# Changing a minibinder against a YopX domain protein

The target was a YopX protein domain-containing protein from Bacteroidota, possibly one domain of a longer chain. Its site consisted mostly of beta strands, with a few loop residues, and faced helices 2 and 3 of a 76-residue minibinder.

Target sequence: MKTQSVWMSYDLGIKGDYPGLYKWLDTNEAKECGNSVTYFKYKFSSDVMTELINDLQENIEFKNGDRVYAIFKHKNNDGKISTVGKFIIGNRKASPWEGYAPIDEDILDQ

Starting binder: DENYYEEELSDEDEKYIEKEFDKAIKKAGDDPEKKISLAFNIVLDAQDGGPGDKKAFALILSLALDVMDTAAEKLQ

Modelled complex:
Amino acid sequence: MKTQSVWMSYDLGIKGDYPGLYKWLDTNEAKECGNSVTYFKYKFSSDVMTELINDLQENIEFKNGDRVYAIFKHKNNDGKISTVGKFIIGNRKASPWEGYAPIDEDILDQ
Amino acid sequence: DENYYEEELSDEDEKYIEKEFDKAIKKAGDDPEKKISLAFNIVLDAQDGGPGDKKAFALILSLALDVMDTAAEKLQ
């Protein structure tokens, strides 16, 4: 069993499953650090990202528009450490400018 | 291809990003929760703001994580 320190922010809408979220946070001994940002040490077996996402989805009823973002250090198989930051539930917001269409980053990386 | 988005950040670009990040975090003063919130929001804004430079974003992530970890020690 491995342990990963995780910083996590949640942005649930008015109808969000806050009881499920708070129960999950308590079960994982998360520390509330204000402004919907939490910190916890997550226990996992093989892949922290996959297990965290599945765990959250199994225990919390996410609605359309709900977002959860995670930041943590990840050690690759090569032993190299990198910092991971991504939405693990939901997606990045569209631009506030109506004339800006969100283009997939894959298109920009071509 | 290195000539597009995968070139290493120059020392000047790294120092610029570090300086601007530090300037933004100083707005939180000595409040650890405000530092954590501000650092996390900088990451979220960079992620939501568009394509961005992948190397610059990685640096911002690393800087934010250091701020949050340090500030969290003061929260106990």

Every structure and binding outcome here was computed, not measured. Each candidate was made from the best design so far, the working design, and compared with it. Changed residues are always the binder's, and their partners are the target's.

## Glu2Pro + Glu33Arg + Ala72Leu

Loop residue Glu2 had no steady contact, Glu33 (helix 2) touched target Cys33, and Ala72 (helix 3) touched target Trp7. The combination was predicted to enhance affinity and became the working design.

Arg33 formed a salt bridge and a backbone hydrogen bond with target Glu32, while Leu72 reached both Trp7 and Tyr39. Complementary charge and fuller aromatic packing could each have helped.

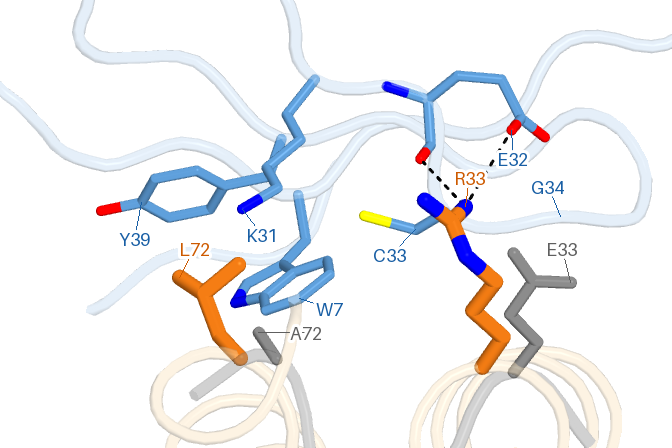
Glu33Arg and Ala72Leu near target Glu32, Trp7 and Tyr39, with old side chains gray, new ones orange and target residues blue. The close-ups each come from a single predicted structure, whose polar contacts are dashed; the text follows the consensus of the predictions, so the two can differ.

## Glu7Tyr + Gln47Ala

Glu7 sat in a loop without steady contact. Gln47 (helix 2) hydrogen-bonded to target Tyr69 and lay against it and Phe87. Compared with the working design, predicted affinity was about unchanged, and the pair was not kept.

Ala47 retained only the Tyr69 packing, and binder Leu65 picked up target Ile71. The glutamine's hydrogen bond appeared dispensable.

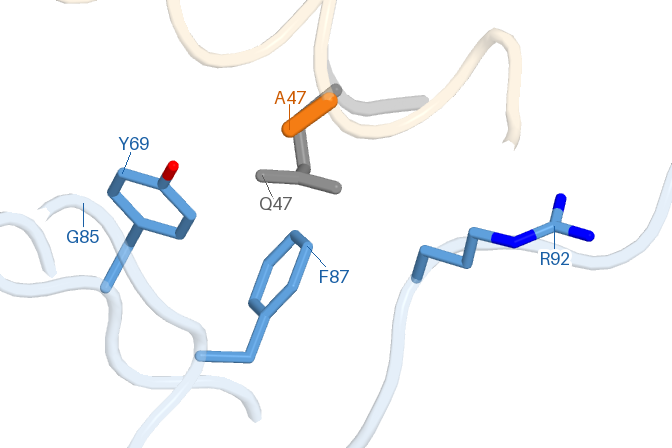
Gln47Ala beside target Tyr69 and Phe87.

## Phe40Lys + Leu44Lys + Asp69Gln

On helix 2, Phe40 nestled among target Trp7, Met8, Ser9, Val37, Tyr69 and Ile71, and Leu44 covered Tyr69 and Phe87. Asp69 (helix 3) hydrogen-bonded to target Trp7. After these changes, the modelled hold was far looser.

The binder shifted, Lys40 moved toward target Cys33 and Asn35, and Lys44 and Gln69 bonded to Ser9 and Tyr39, respectively. Placing charges on a largely hydrophobic patch was probably costly.

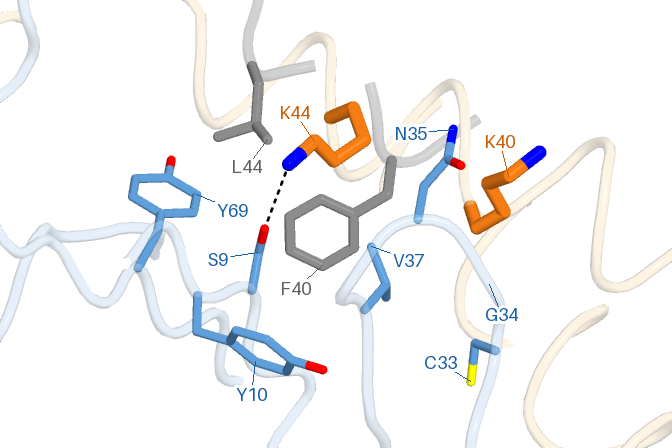
Phe40Lys and Leu44Lys near target Ser9, Val37 and Tyr69.

## Phe40Ala + Phe57Trp + Asp69Gly + Gln76Ile

Phe40 filled the central patch and Asp69 bonded to target Trp7. Phe57 (helix 3) only grazed target Tyr69 and Gly85, as terminal Gln76 did Lys31. This set was classed as strongly affinity-reducing in the prediction.

No reliable pose emerged. Alanine may have left a cavity, and glycine tends to destabilize helices.

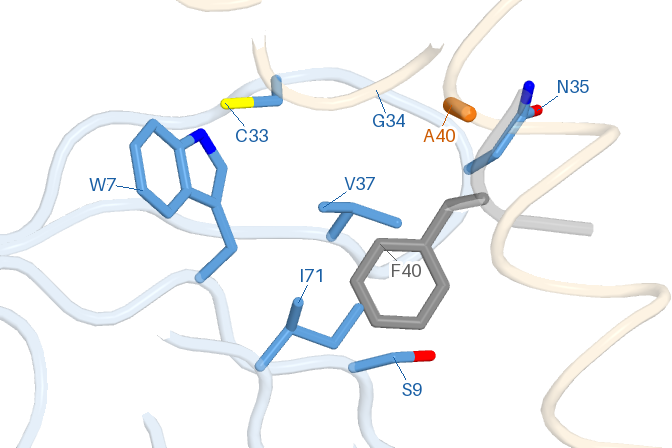
Phe40Ala with target Trp7, Val37 and Ile71.

## Asn3Gly + Ser37Thr

Loop residue Asn3 had no steady contact, and Ser37 (helix 2) rested on target Asn35. This candidate showed a predicted gain in affinity and became the working design.

Thr37 hydrogen-bonded to the Asn35 backbone, while Gly3 made no steady contact. Serine can make that bond too, so the contacts do not fully explain the gain.

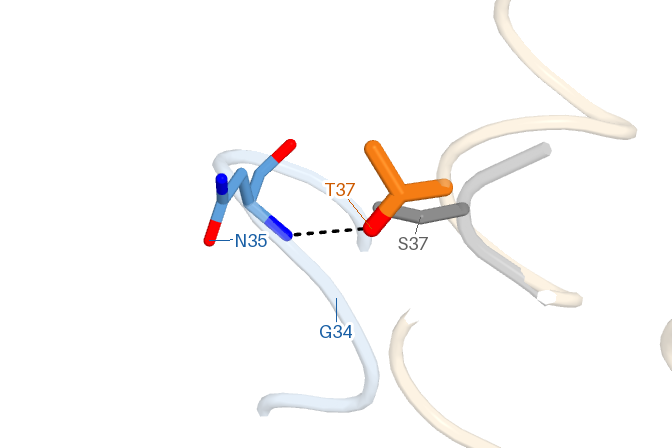
Ser37Thr beside target Gly34 and Asn35.

## Ile36Ser + Phe40Leu + Leu61Gln + Leu72Asn

Ile36 (helix 2) covered target Trp7, Cys33 and Val37, next to Phe40. Leu61 (helix 3) lay on Ile71, Thr83 and Gly85, and Leu72 on Trp7 and Tyr39. The resulting binder was expected to hold on much more loosely.

Positions 36, 40 and 72 all lost target Trp7, and Gln61 traded its packing for a hydrogen bond to Tyr69. Reduced hydrophobic coverage was the likely problem.

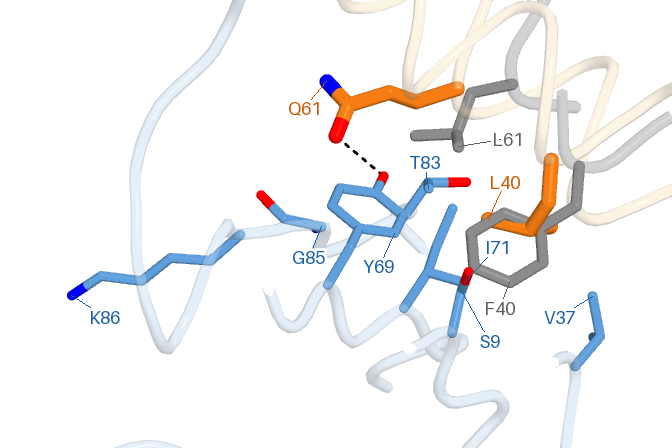
Phe40Leu and Leu61Gln near target Val37, Tyr69 and Ile71.

## Phe40Thr + Leu44Tyr + Leu72Asp

All three original side chains touched target aromatics: Trp7, Tyr69, Phe87 and Tyr39 between them. The predicted effect was a large reduction in affinity.

The model could not place the binder with confidence. Threonine probably underfilled the center, and aspartate is a poor substitute for leucine against aromatic rings.

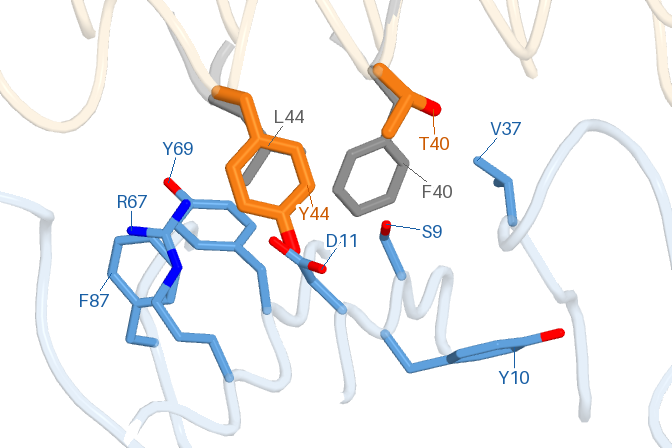
Phe40Thr and Leu44Tyr near target Tyr69 and Phe87, with the variant laid onto the earlier pose.

## Thr37His + Leu44Trp + Asp48Gln + Gly50Trp

Thr37 bonded to target Asn35, and Leu44 covered Tyr69 and Phe87. Asp48 (helix 2) made a salt bridge with target Arg67 and a hydrogen bond to the Lys93 backbone, while loop residue Gly50 brushed Arg92. Against the working design, computed affinity fell sharply.

Trp44 touched more of the target and Gln48 still bonded to Arg67, but Trp50 found no steady partner. Losing the salt bridge and both backbone bonds may have outweighed the extra packing.

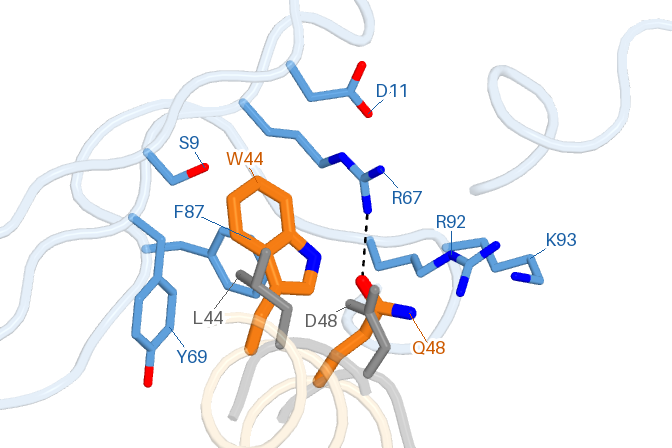
Leu44Trp and Asp48Gln near target Arg67, Phe87 and Lys93.

## Arg33Tyr + Phe40Gln + Gln47Asn + Leu65Gln

Arg33 paired with target Glu32, Phe40 filled the center, Gln47 bonded to Tyr69, and Leu65 (helix 3) leaned on Lys73. With these changes, the predicted grip was far weaker.

Gln40 and Gln65 gained hydrogen bonds to target Ser9 and Thr83, respectively, but Tyr33 lost Glu32 and Asn47 made little contact. The new bonds apparently could not replace the lost ring packing and charge pair.

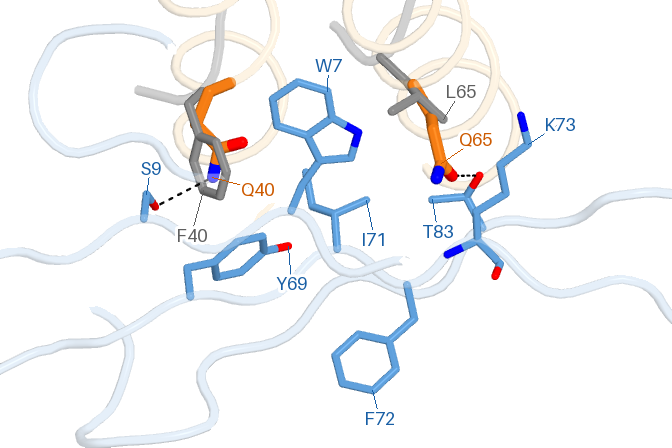
Phe40Gln and Leu65Gln near target Ser9, Lys73 and Thr83.

## Gln47Met + Asp48Trp + Leu61Gln + Leu75Ile

Gln47 contacted target Tyr69 and Phe87, Asp48 paired with Arg67, Leu61 covered Ile71, and Leu75 (helix 3) touched Cys33. The prediction classed this candidate as greatly affinity-reducing.

Met47 and Ile75 kept similar neighbors. Trp48 lay along target Lys93, Ser95 and Pro96 without a salt bridge, and Gln61 left Ile71. Either loss could have mattered.

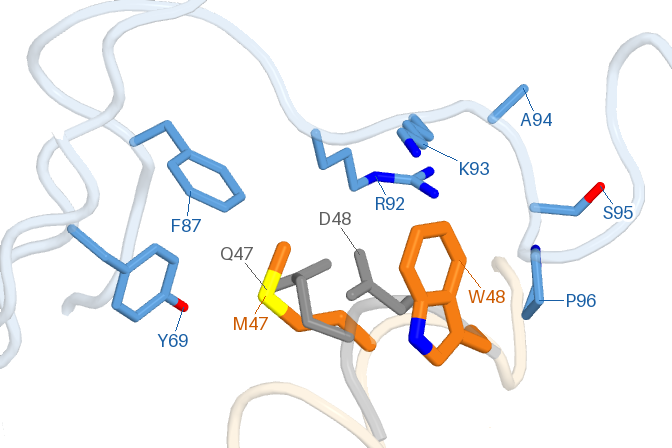
Asp48Trp and Gln47Met near target Phe87, Lys93 and Pro96, with the old binder laid onto the new pose.

## Arg33Asn + Ile36His + Val43Met + Asp69Met

Arg33 and Asp69 bonded to target Glu32 and Trp7, respectively. Ile36 lay against Trp7, and Val43 (helix 2) against Tyr69 and Ile71. Relative to the working design, a large loss of affinity was predicted.

No trustworthy pose was found. Removing polar links while enlarging two packing residues may have spoiled the fit.

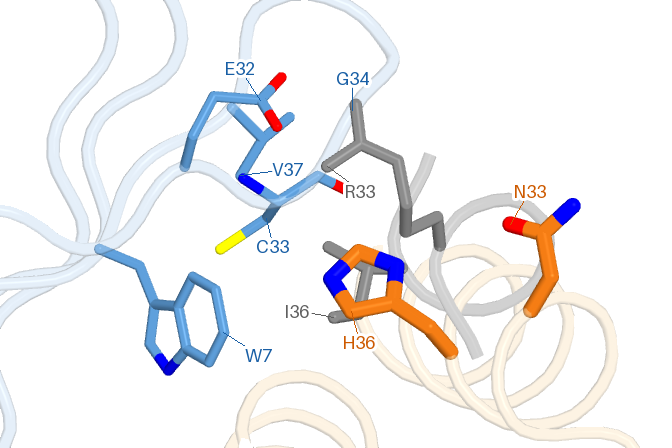
Ile36His and Arg33Asn near target Trp7, Glu32 and Cys33.

## Ile36Glu + Phe40Ile + Gln47Glu

Ile36 and Phe40 shared target Trp7 and Val37, and Gln47 bonded to Tyr69. After the changes, the binder was modelled as holding far less tightly.

Its placement was uncertain. Burying glutamate at position 36 would probably be expensive, and isoleucine lacks phenylalanine's broad face.

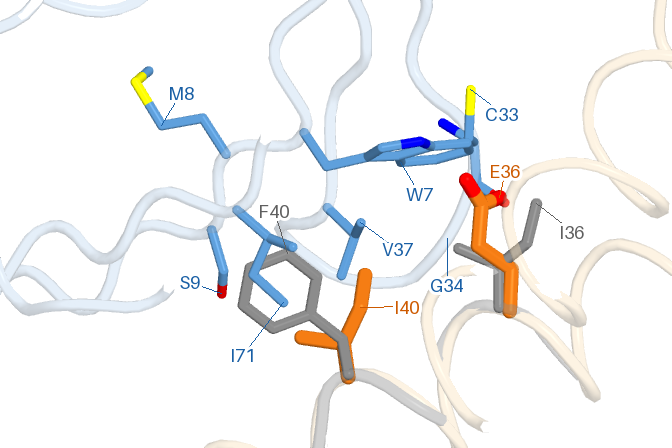
Phe40Ile and Ile36Glu near target Trp7 and Val37, with the variant laid onto the earlier pose.

## Arg33Glu + Thr37Val + Phe40Tyr + Asp48Lys

Arg33 and Asp48 paired with target Glu32 and Arg67, Thr37 bonded to Asn35, and Phe40 occupied the center. This combination was predicted to be severely affinity-reducing.

There was no dependable pose. Both charge reversals would put like charges together, so this says little about tyrosine at position 40 by itself.

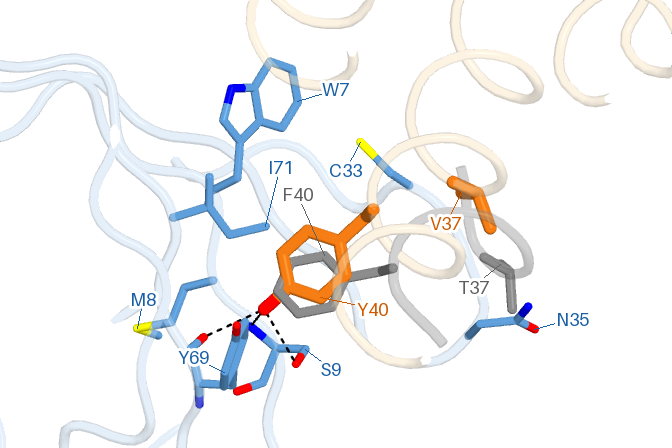
Phe40Tyr and Thr37Val near target Trp7, Asn35 and Tyr69.

## Phe40Leu + Leu65Gln + Met68Phe + Leu75Phe

Phe40 and Met68 (helix 3) both touched target Trp7 and Ile71, while Leu65 met Lys73 and Leu75 met Cys33. Predicted affinity dropped far below the working design's.

The binding geometry was again uncertain. Extra rings on helix 3 apparently did not compensate for the one removed from helix 2.

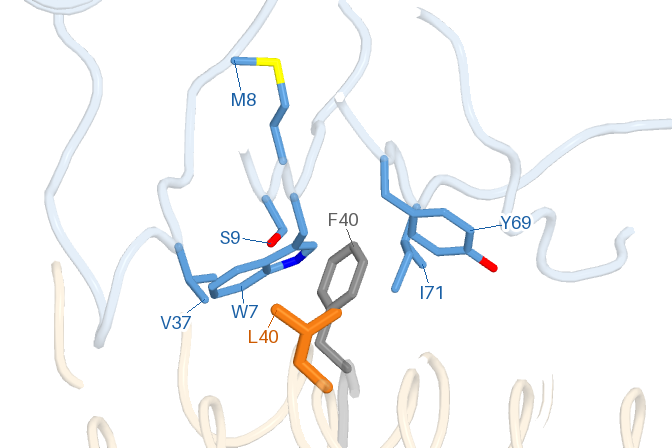
Phe40Leu among target Trp7, Val37, Tyr69 and Ile71.

## Thr37Ser + Phe40Val

Thr37 bonded to the target's Asn35 backbone, and Phe40 spanned the central patch. This binder was expected to hold on more loosely than the working design.

Ser37 preserved the hydrogen bond, whereas Val40 reached only target Val37. That points to lost central packing, although neither change was tested alone.

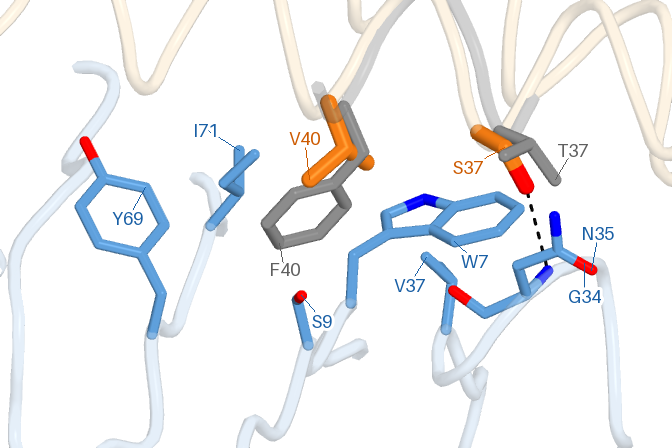
Phe40Val and Thr37Ser near target Asn35 and Val37.

## Arg33Glu + Leu44Lys + Asp48Gln + Ala71Val

Arg33 and Asp48 formed salt bridges with target Glu32 and Arg67, Leu44 covered Tyr69 and Phe87, and Ala71 (helix 3) had no steady contact. The computed effect was strongly affinity-reducing.

Lys44 still lay on both rings, but Glu33 only touched target Cys33 and Gly34, and Gln48 lost steady contact. Phe40 was unchanged, suggesting that the flanking chemistry mattered too.

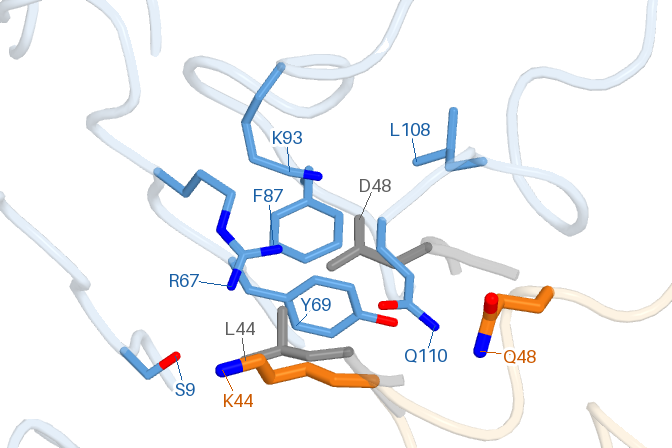
Leu44Lys and Asp48Gln near target Arg67, Tyr69 and Phe87.

## Arg33Asn + Ile36Met + Phe40Ser + Asp48His

Ile36 and Phe40 packed against target Trp7 and Val37, flanked by the salt bridges of Arg33 and Asp48. Compared with the working design, this candidate showed a steep predicted loss of affinity.

It docked differently, with Ser40 bonded to target Trp7, Met36 against Lys31, Cys33 and Tyr39, and both salt bridges gone. Too little probably remained to hold the original orientation.

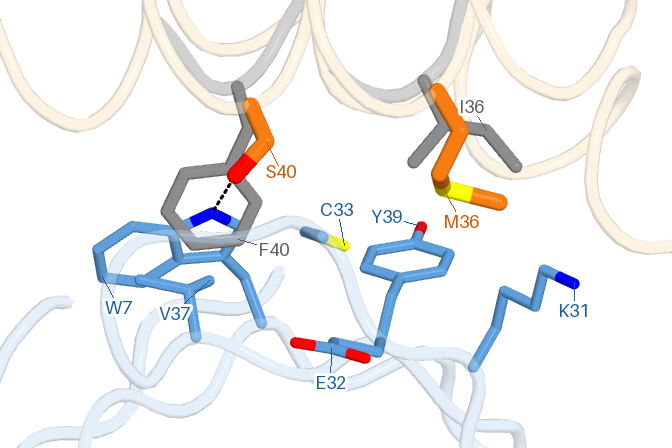
Phe40Ser and Ile36Met near target Trp7, Cys33 and Tyr39, with the old binder laid onto the new pose.

## Gln47Ala + Gly52Lys + Ser62Leu + Leu65Ile

Gln47 contacted target Tyr69 and Phe87, and Leu65 touched Lys73. Neither Gly52 (loop) nor Ser62 (helix 3) had a steady partner. After these changes, the binder was predicted to hold on more tightly, and all four were kept.

Leu62 reached target Thr83, and Ile65 spread across Ile71, Phe72 and Lys73. Ala47 still touched Tyr69, while Lys52 had no steady contact. Since Gln47Ala had belonged to a neutral pair earlier, broader helix 3 packing was the likeliest contributor.

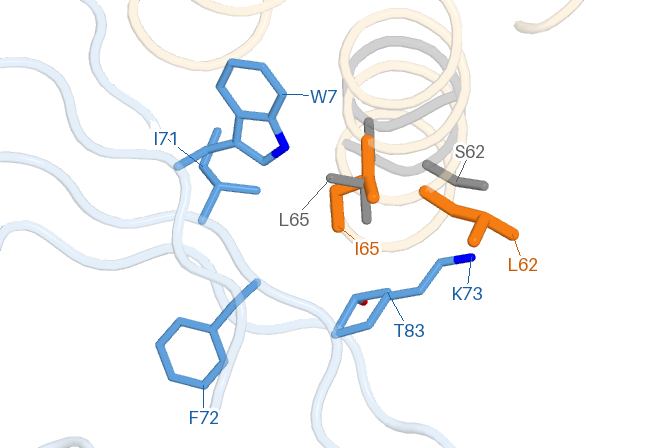
Leu65Ile and Ser62Leu near target Ile71, Phe72, Lys73 and Thr83.

## The resulting design

The best design carried Glu2Pro + Asn3Gly + Glu33Arg + Ser37Thr + Gln47Ala + Gly52Lys + Ser62Leu + Leu65Ile + Ala72Leu. Its interface was confidently modelled, and its predicted binding was far better than the starting binder's.

Final sequence: DPGYYEEELSDEDEKYIEKEFDKAIKKAGDDPRKKITLAFNIVLDAADGGPKDKKAFALILLLAIDVMDTALEKLQ

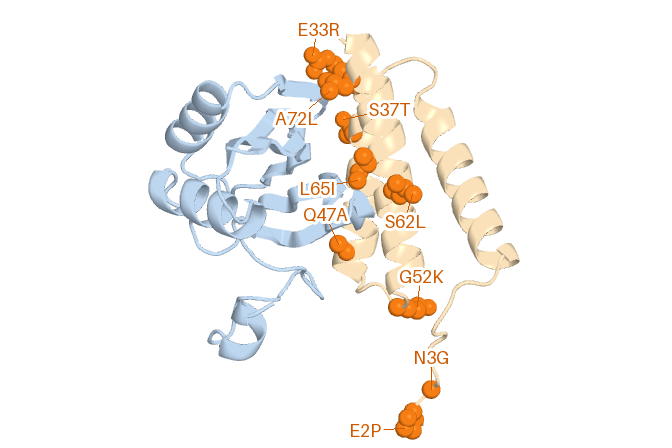
The final complex, with the target pale blue, the binder pale orange and side chains that differ from the start as orange spheres.

## What this target wants from a binder

The predictions favored phenylalanine at binder position 40, supported by aliphatic Ile36, Val43 and Leu44 across target Trp7, Val37, Tyr69, Ile71 and Phe87. Every candidate that replaced Phe40 fared worse, though always alongside other changes. On helix 3, they favored nonpolar side chains at 61, 62, 65, 68, 72 and 75.

Around that core, the favored polar partners were Asp48 for target Arg67 and Lys93, Asp69 for Trp7, Thr37 for the Asn35 backbone, and Arg33 for Glu32, although Arg33 retained only its backbone hydrogen bond in the final model. Position 47 tolerated alanine.

The predictions argued against shrinking the central side chains, putting polar or charged groups on the hydrophobic patch, and giving up the flanking charges, even in exchange for more bulk or new hydrogen bonds.